A minibinder against a Streptomyces pyridoxamine 5'-phosphate oxidase family protein

The starting design is a 68-residue minibinder that rests its first two helices, and the loop between them, on a Streptomyces protein of the pyridoxamine 5'-phosphate oxidase family. All structures and outcomes here come from computation, and none has been measured.

Target sequence: MKSDPAVTTPSSPAVSMPGRQMEELSADEALQLLGTVELGRIVFTRHALPAVRPVNHLLDAGDIIVQVQDGSTLAAVLAAQGDAGVVVAYEADVIDQGERLGWSVVATGYATVVTAPSEIERYGHLLQPWVEGTASGAIRIRPDIVTGFRLRESST

Starting binder: MKELEDQVFRAERRVLRRGGVSPEGSRLSKEASAAYSYAKENGNEEAERRLREIKRKLEEFLERLDRQ

Predicted structure:
Amino acid sequence: MKSDPAVTTPSSPAVSMPGRQMEELSADEALQLLGTVELGRIVFTRHALPAVRPVNHLLDAGDIIVQVQDGSTLAAVLAAQGDAGVVVAYEADVIDQGERLGWSVVATGYATVVTAPSEIERYGHLLQPWVEGTASGAIRIRPDIVTGFRLRESST
Amino acid sequence: MKELEDQVFRAERRVLRRGGVSPEGSRLSKEASAAYSYAKENGNEEAERRLREIKRKLEEFLERLDRQ
């Protein structure tokens, strides 16, 4: 993808903030970091357009388990695909905007609805909803590609 | 019983949040879920024993994670 200067906001004046190093994470390290937080964003396609929804998650043996509410757009998209699933991206991060330090991870893979009754019950107990409402299901994302970066201080 | 079940539940969540990529963490969580299911059907001394045992295993795993 070529660099896009076209949405060019005026560049910031030179700032005397220290530069940061961007360190590429291994897939294992990135997935491990994703498991340390409870909130992320799932990216999926709806009506031929990208959609992004903040959701809560947990990791279970390397699979990303995402809570879904009844009647949500995401639940409907996945129900329509059945066992075939949908390719999604899932992003989570911890970045301090003031210090410009932290990490970001993206996992890409197939998402399917959890249908086994015992797993539905188990994940219903394990996932704690952040938004009040009826949370009735879970989605499993099997990460095929996991990438990420860490922003670190440049000092040696 | 309810207090014990809650304690197992909280430990199970902590294990997955800290060791969710780990096969051991996932296996322990599945064992906890099985003990919970048994206890829901059989509110007896065996159910309590199973819950206490898996709670111990979960807590030992968390302690190992703390030492790393």

On the binder's first helix, F9 lies against target H125, E12 pairs with target R122, R13 reaches target L126 and Q128, L16 touches target L58 and L126, and R17 pairs with target E38. In the loop, G20 hydrogen-bonds backbone to backbone with target A61 and G62, and V21 sits against target L31 and Q32. From the second helix, S26 hydrogen-bonds to target D60, S29 and S33 meet target R122, and Y36 leans on target H125. All mutations are in the binder, and each mutant is compared with the parent, the best design up to that point.

Consider F9M+E12R. Predicted affinity falls far below the parent's, and no reliable pose emerges. M9 removes the aromatic ring that lay on target H125, while R12 puts a positive charge where glutamate paired with target R122. Repulsion is a plausible cause, though either mutation could contribute.

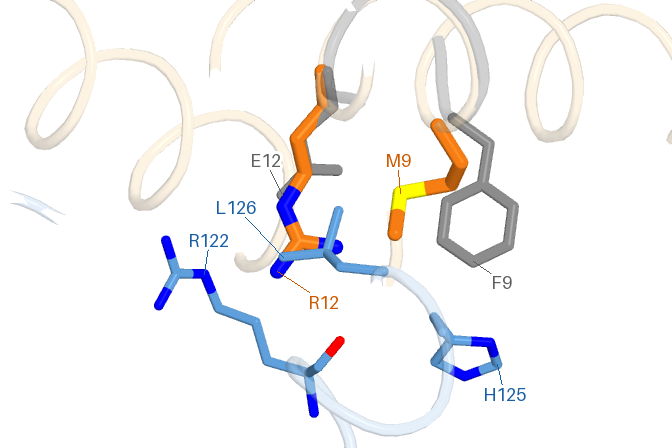
F9M+E12R laid onto the parent's pose near target R122, H125 and L126, with old side chains gray, new ones orange and target residues blue. The close-ups each come from a single predicted structure, whose polar contacts are dashed; a bond that most other predictions lack is treated as absent in the text.

If E12Y+R13W+S29A is introduced, the predicted verdict is severe impairment, with the binder's placement uncertain. E12 and S29 both held target R122, and R13 hydrogen-bonded to target Q128. Bulky rings and an alanine probably cannot replace that polar network.

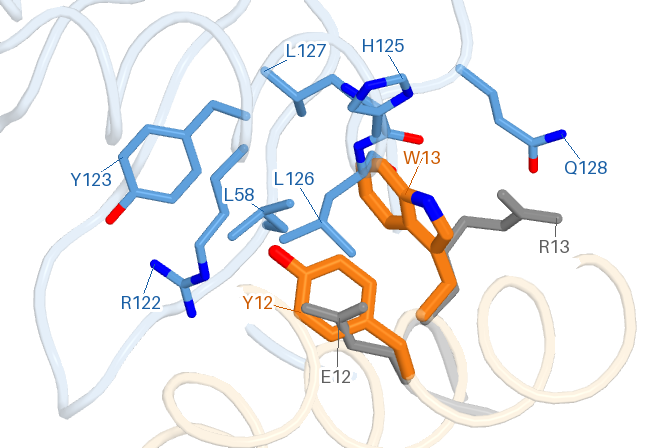
E12Y and R13W laid onto the parent's pose near target R122, H125, L126 and Q128.

Our calculations indicate that F9Y+R10A+G19A favors complex formation, and this mutant becomes the parent. Y9 keeps a ring against target H125 and adds a hydrogen bond to it. Positions 10 and 19 have no lasting target contact before or after, but binder R17 gains contact with target T36 and the backbone of V37. The tyrosine hydroxyl is an attractive explanation, although its effect cannot be separated from that of the alanines.

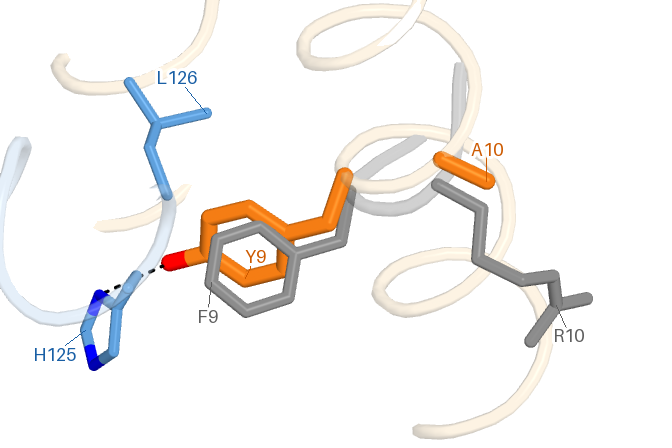
F9Y and R10A, shown with target H125 and L126.

With S22N in place, the binder is predicted to outperform the parent, and the mutation is kept. This loop residue only grazes target A61, as serine or as asparagine. Elsewhere, binder K30 settles against target R122 despite their like charges, while binder R17 loses its bond to target V37 and binder S26 its packing on target A61. These contacts do not explain the gain.

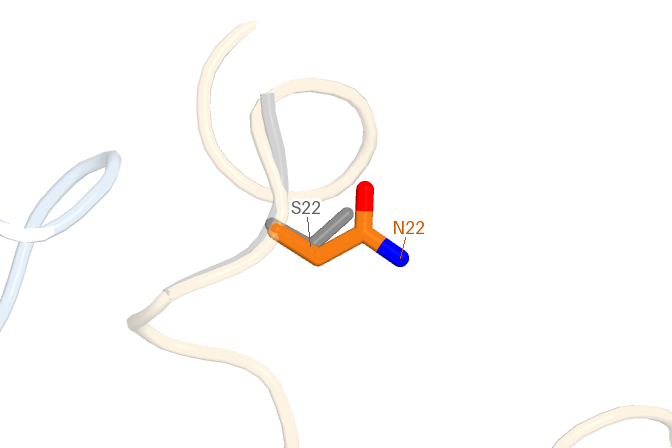
S22N, with no target residue near enough to be drawn.

The expected effect of Y36H+K40R on affinity is beneficial, so both mutations carry forward. On the second helix, H36 gives up the tyrosine's contact with target H125, while R40 forms a salt bridge with target E121, which lysine hardly reached. Binder R13 also gains a hydrogen bond to the backbone of target H125, and binder L16 eases off target L126. Arginine's longer reach may account for the gain, but neither mutation is tested alone.

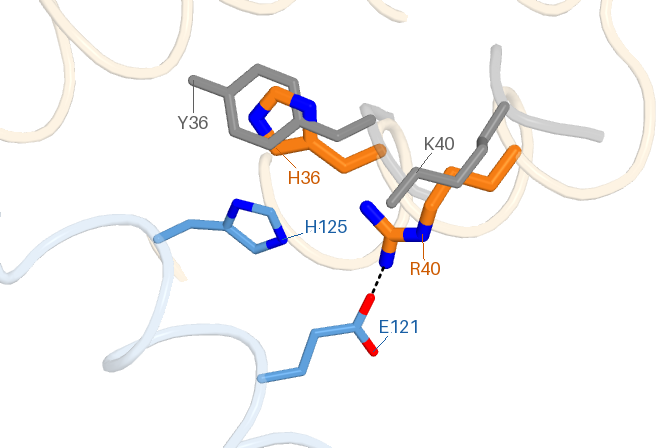
Y36H and K40R, shown with target E121 and H125.

Next to the parent, the R13L+S37G+R40K mutant is predicted to bind far worse. L13 still touches target L126 but loses target Q128 and the arginine's hydrogen bonds to the backbone of target H125 and L126. K40 drops the salt bridge to target E121. Position 37 stays out of the interface, though glycine may loosen the second helix.

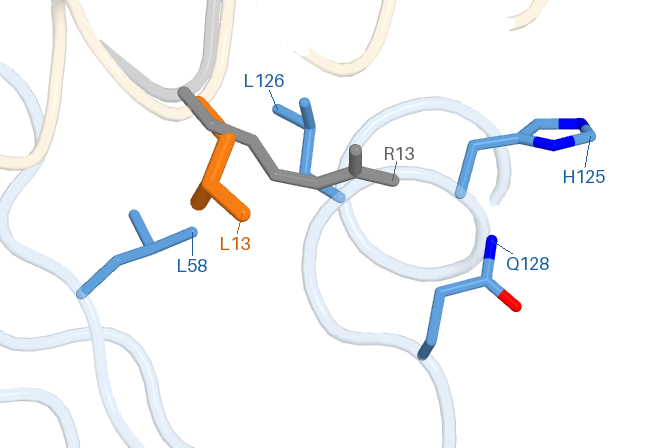
R13L, shown with target L58, H125, L126 and Q128.

Consider R13H alone. Modelled affinity is sharply lowered. Like leucine, histidine keeps contact with target L126 but loses the backbone hydrogen bonds and target Q128, and binder S33 also leaves target R122. This mutant isolates position 13, and it suggests that polarity is not enough: the site seems to need arginine's length and its hydrogen-bond donors.

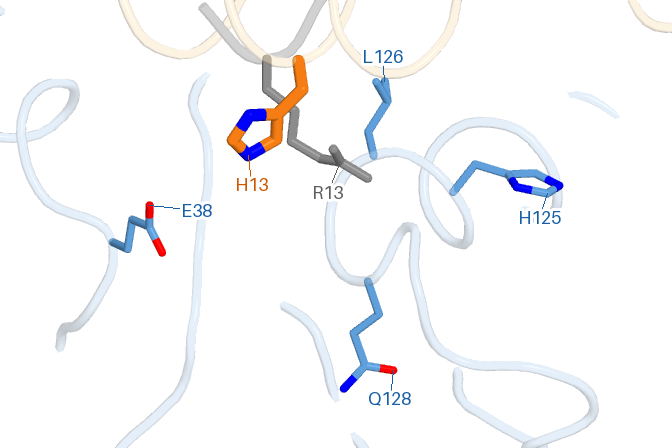
R13H, shown with target E38, H125, L126 and Q128.

If R17A+S37T+R40F is introduced, binding is expected to suffer badly, and the model finds no dependable pose. Position 37 had no stable contact, but R17 paired with target E38 and R40 with target E121. Neither alanine nor phenylalanine can complement a carboxylate, so the lost salt bridges are the likely cause.

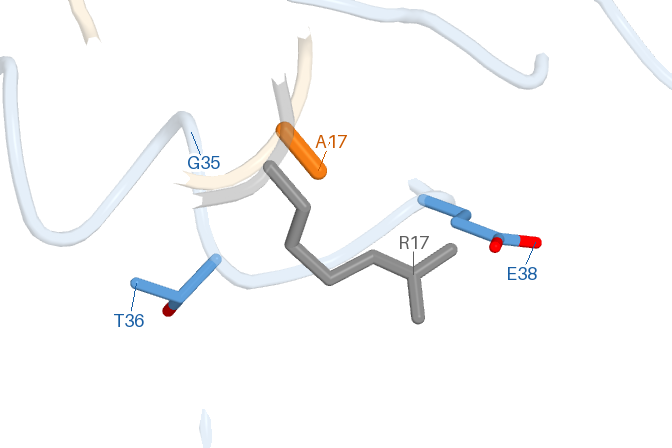
R17A laid onto the parent's pose near target G35, T36 and E38.

Our calculations indicate that R13Q+L16V+R17W strongly disfavors the complex, leaving its geometry unresolved. Glutamine is shorter than R13 and uncharged, and tryptophan cannot replace the salt bridge from R17 to target E38. L16 by now only brushes the target around L58 and L126, so losing the arginines probably matters more than the valine does.

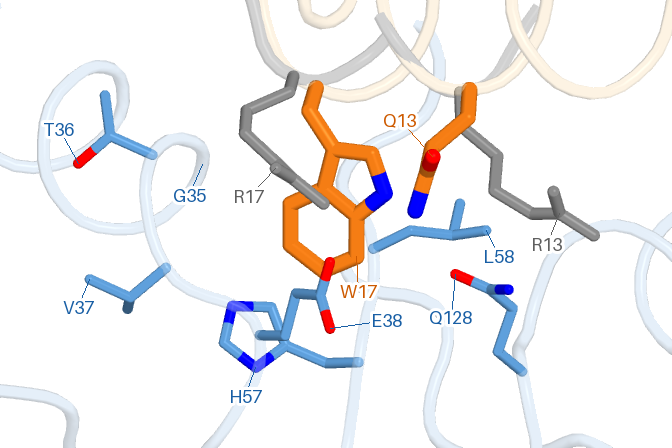
R13Q and R17W laid onto the parent's pose near target T36, E38, L58 and Q128.

With R17N+S26K+K30Q in place, the binder is predicted to fall far short of the parent and has no convincing pose. N17 lacks the charge that paired with target E38. K26 puts a long side chain where a small hydroxyl bonded to target D60, and crowding may outweigh the attraction of opposite charges. Q30 removes a positive charge beside target R122, but any relief is hidden in the combination.

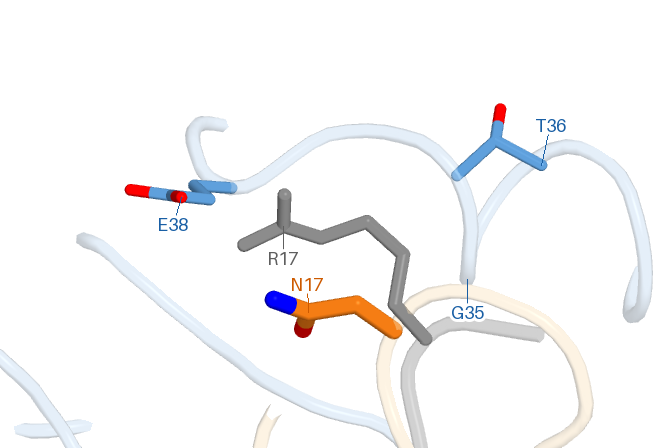
R17N, shown with target G35, T36 and E38.

The expected effect of G20E+S26G+S29A is highly detrimental, and the binder cannot be placed with confidence. G20 brought the loop backbone up to target A61 and G62. Glutamate may be too bulky for that approach, and it adds negative charge near target D60. The other mutations remove the hydroxyls that bonded to target D60 and R122.

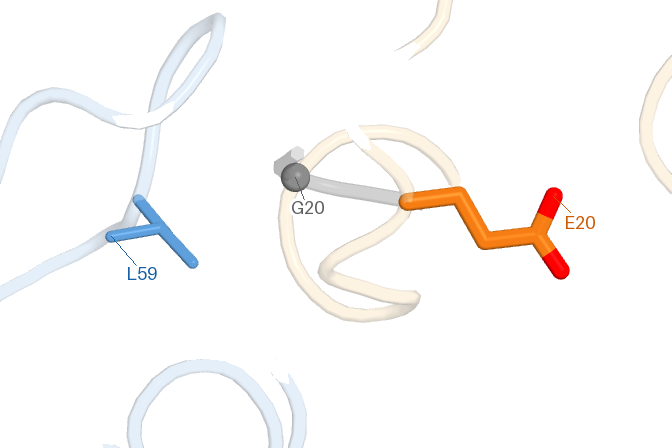
G20E laid onto the parent's pose near target L59.

Next to the parent, the Y9W+R13L mutant binds worse in the model. W9 spreads across target R122, H125 and L126 but loses the tyrosine's hydrogen bond. L13 again gives up the arginine's backbone bonds, and only skims target L58 and L126. The loss is milder than in the other position 13 mutants, perhaps because the larger ring partly compensates.

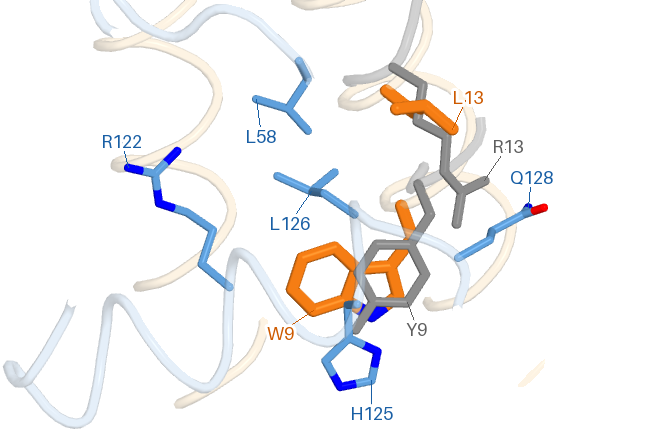
Y9W and R13L, shown with target L58, R122, H125, L126 and Q128.

Consider Y9P. Predicted affinity drops steeply, and no trustworthy pose remains. Proline removes both the ring and the hydroxyl that engaged target H125. It also lacks the backbone NH that a helix needs, so distortion of the first helix may add to the loss.

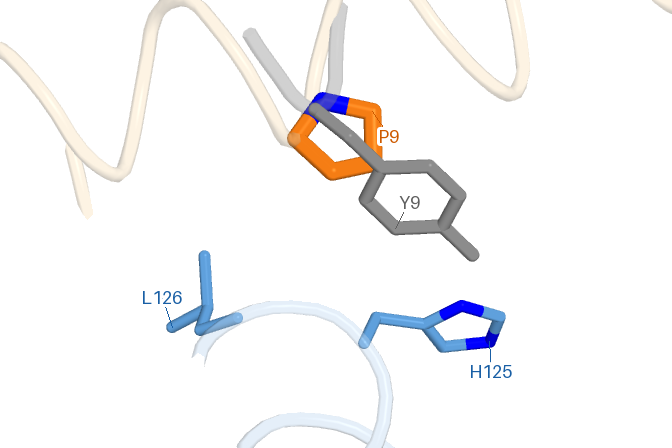
Y9P, shown with target H125 and L126.

If Y9L+E12D+G20N is introduced, the computed verdict is major impairment, without a settled pose. Leucine cannot hydrogen-bond to target H125. Aspartate keeps the charge of E12, but in this parent E12 mainly lies against target L126, which a shorter side chain may miss. N20 adds a side chain where the loop backbone meets target A61 and G62.

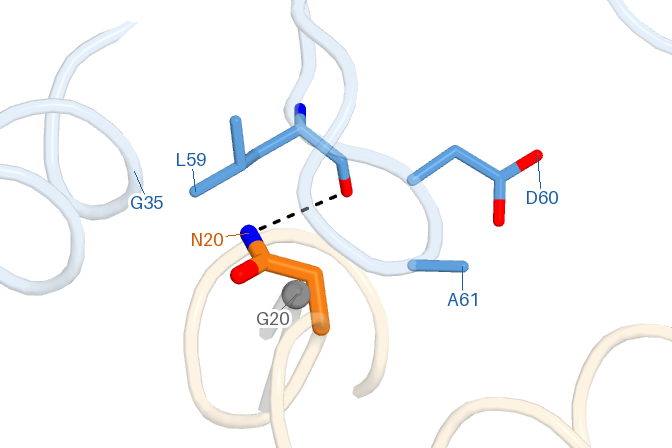
G20N, shown with target G35, L59, D60 and A61.

Our calculations indicate that V21T+S26T+S33Y heavily disfavors complex formation. T21 still lies on target L31 and Q32, while T26 touches target A61 but loses the serine's bond to target D60. Y33 stays on target R122 and adds a hydrogen bond to target S118. However, the binder shifts, and its G20 loses the backbone bonds to target A61 and G62. The added bulk may lever the loop off its site.

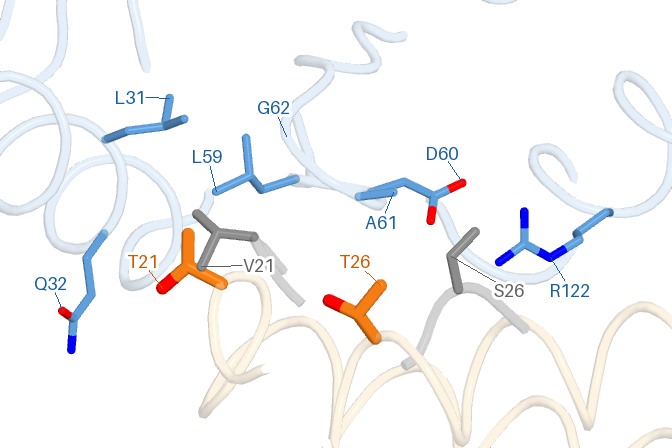
V21T and S26T, shown with target L31, Q32, D60, A61 and G62.

With Y9S+E12D+S26V in place, the binder is predicted to underperform the parent by a wide margin, and its pose is uncertain. Serine offers a hydroxyl at position 9 without the ring that carried it to target H125. D12 shortens the side chain lying on target L126, and V26 cannot hydrogen-bond to target D60. Any of these could contribute.

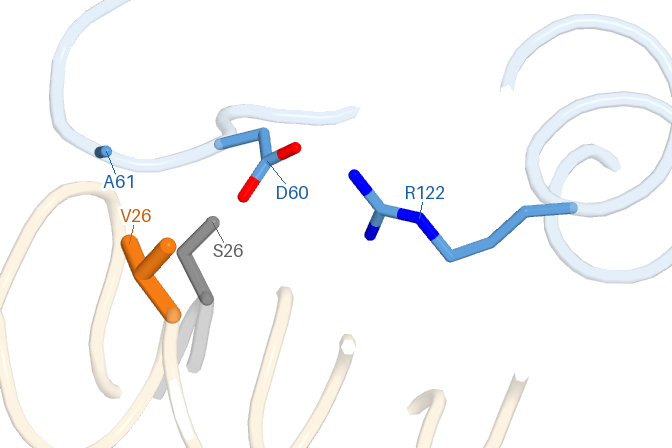
S26V laid onto the parent's pose near target D60, A61 and R122.

The expected effect of S29Y+R40K is strongly detrimental, with no clear binding mode. S29 hydrogen-bonded to target R122 at close range, where a tyrosine probably has too little room. K40 restores the lysine that earlier failed to bridge to target E121.

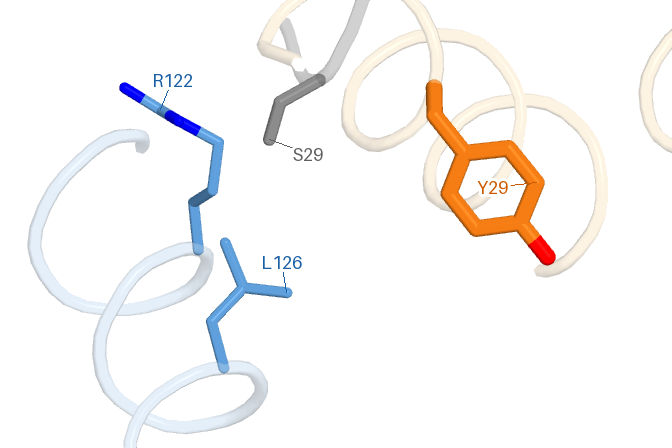
S29Y laid onto the parent's pose near target R122 and L126.

Next to the parent, the R17E+V21L mutant is predicted to bind worse. E17 loses target T36 and E38, as one would expect of an acid facing another acid. L21 keeps target L31 and Q32 and also reaches L59. The binder shifts, restoring the salt bridge from its E12 to target R122 but breaking the backbone bonds from its G20 to target A61 and G62. The new contacts apparently do not repay those losses.

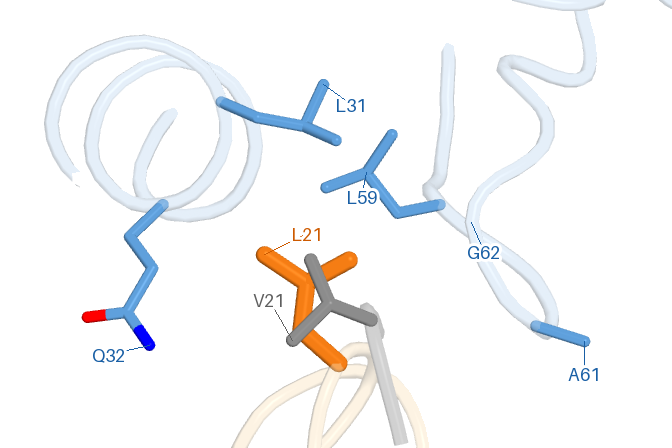
V21L, shown with target L31, Q32, L59, A61 and G62.

The best design overall is F9Y+R10A+G19A+S22N+Y36H+K40R. It is predicted to bind far better than the starting design, with a confidently modelled interface.

Final binder: MKELEDQVYAAERRVLRRAGVNPEGSRLSKEASAAHSYARENGNEEAERRLREIKRKLEEFLERLDRQ

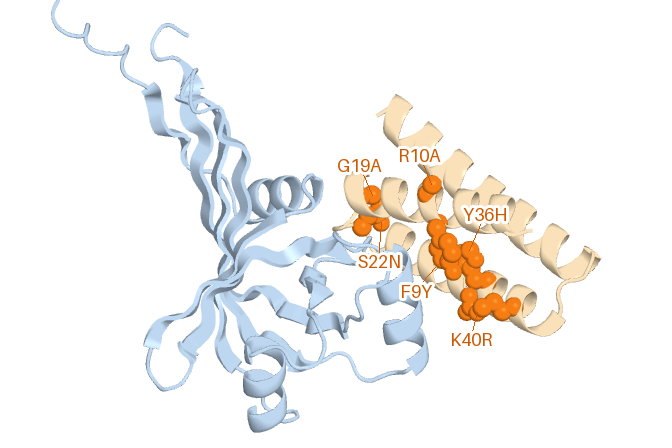
The whole final complex, with the target pale blue, the binder pale orange and side chains that differ from the start as orange spheres.

The predictions favor a binder that meets this target with long arginines and a closely fitting loop. The clearest case is arginine at binder position 13, bonding to the backbone of target H125 and L126. Support elsewhere comes mostly from combined mutations. It points to arginines at 17 and 40 for target E38 and E121, tyrosine at 9 for target H125, and glutamate at 12 against target L126. In the loop, the models prefer glycine at 20 beside target A61 and G62, valine at 21 on target L31 and Q32, and asparagine at 22 for reasons that remain unclear. Small serines suit 26, facing target D60, and 29 and 33, facing target R122. The predictions argue against replacing the interface arginines, putting proline at 9, placing like charges opposite target E38 or at position 12, and adding bulk that could displace the loop, even when it brings new contacts.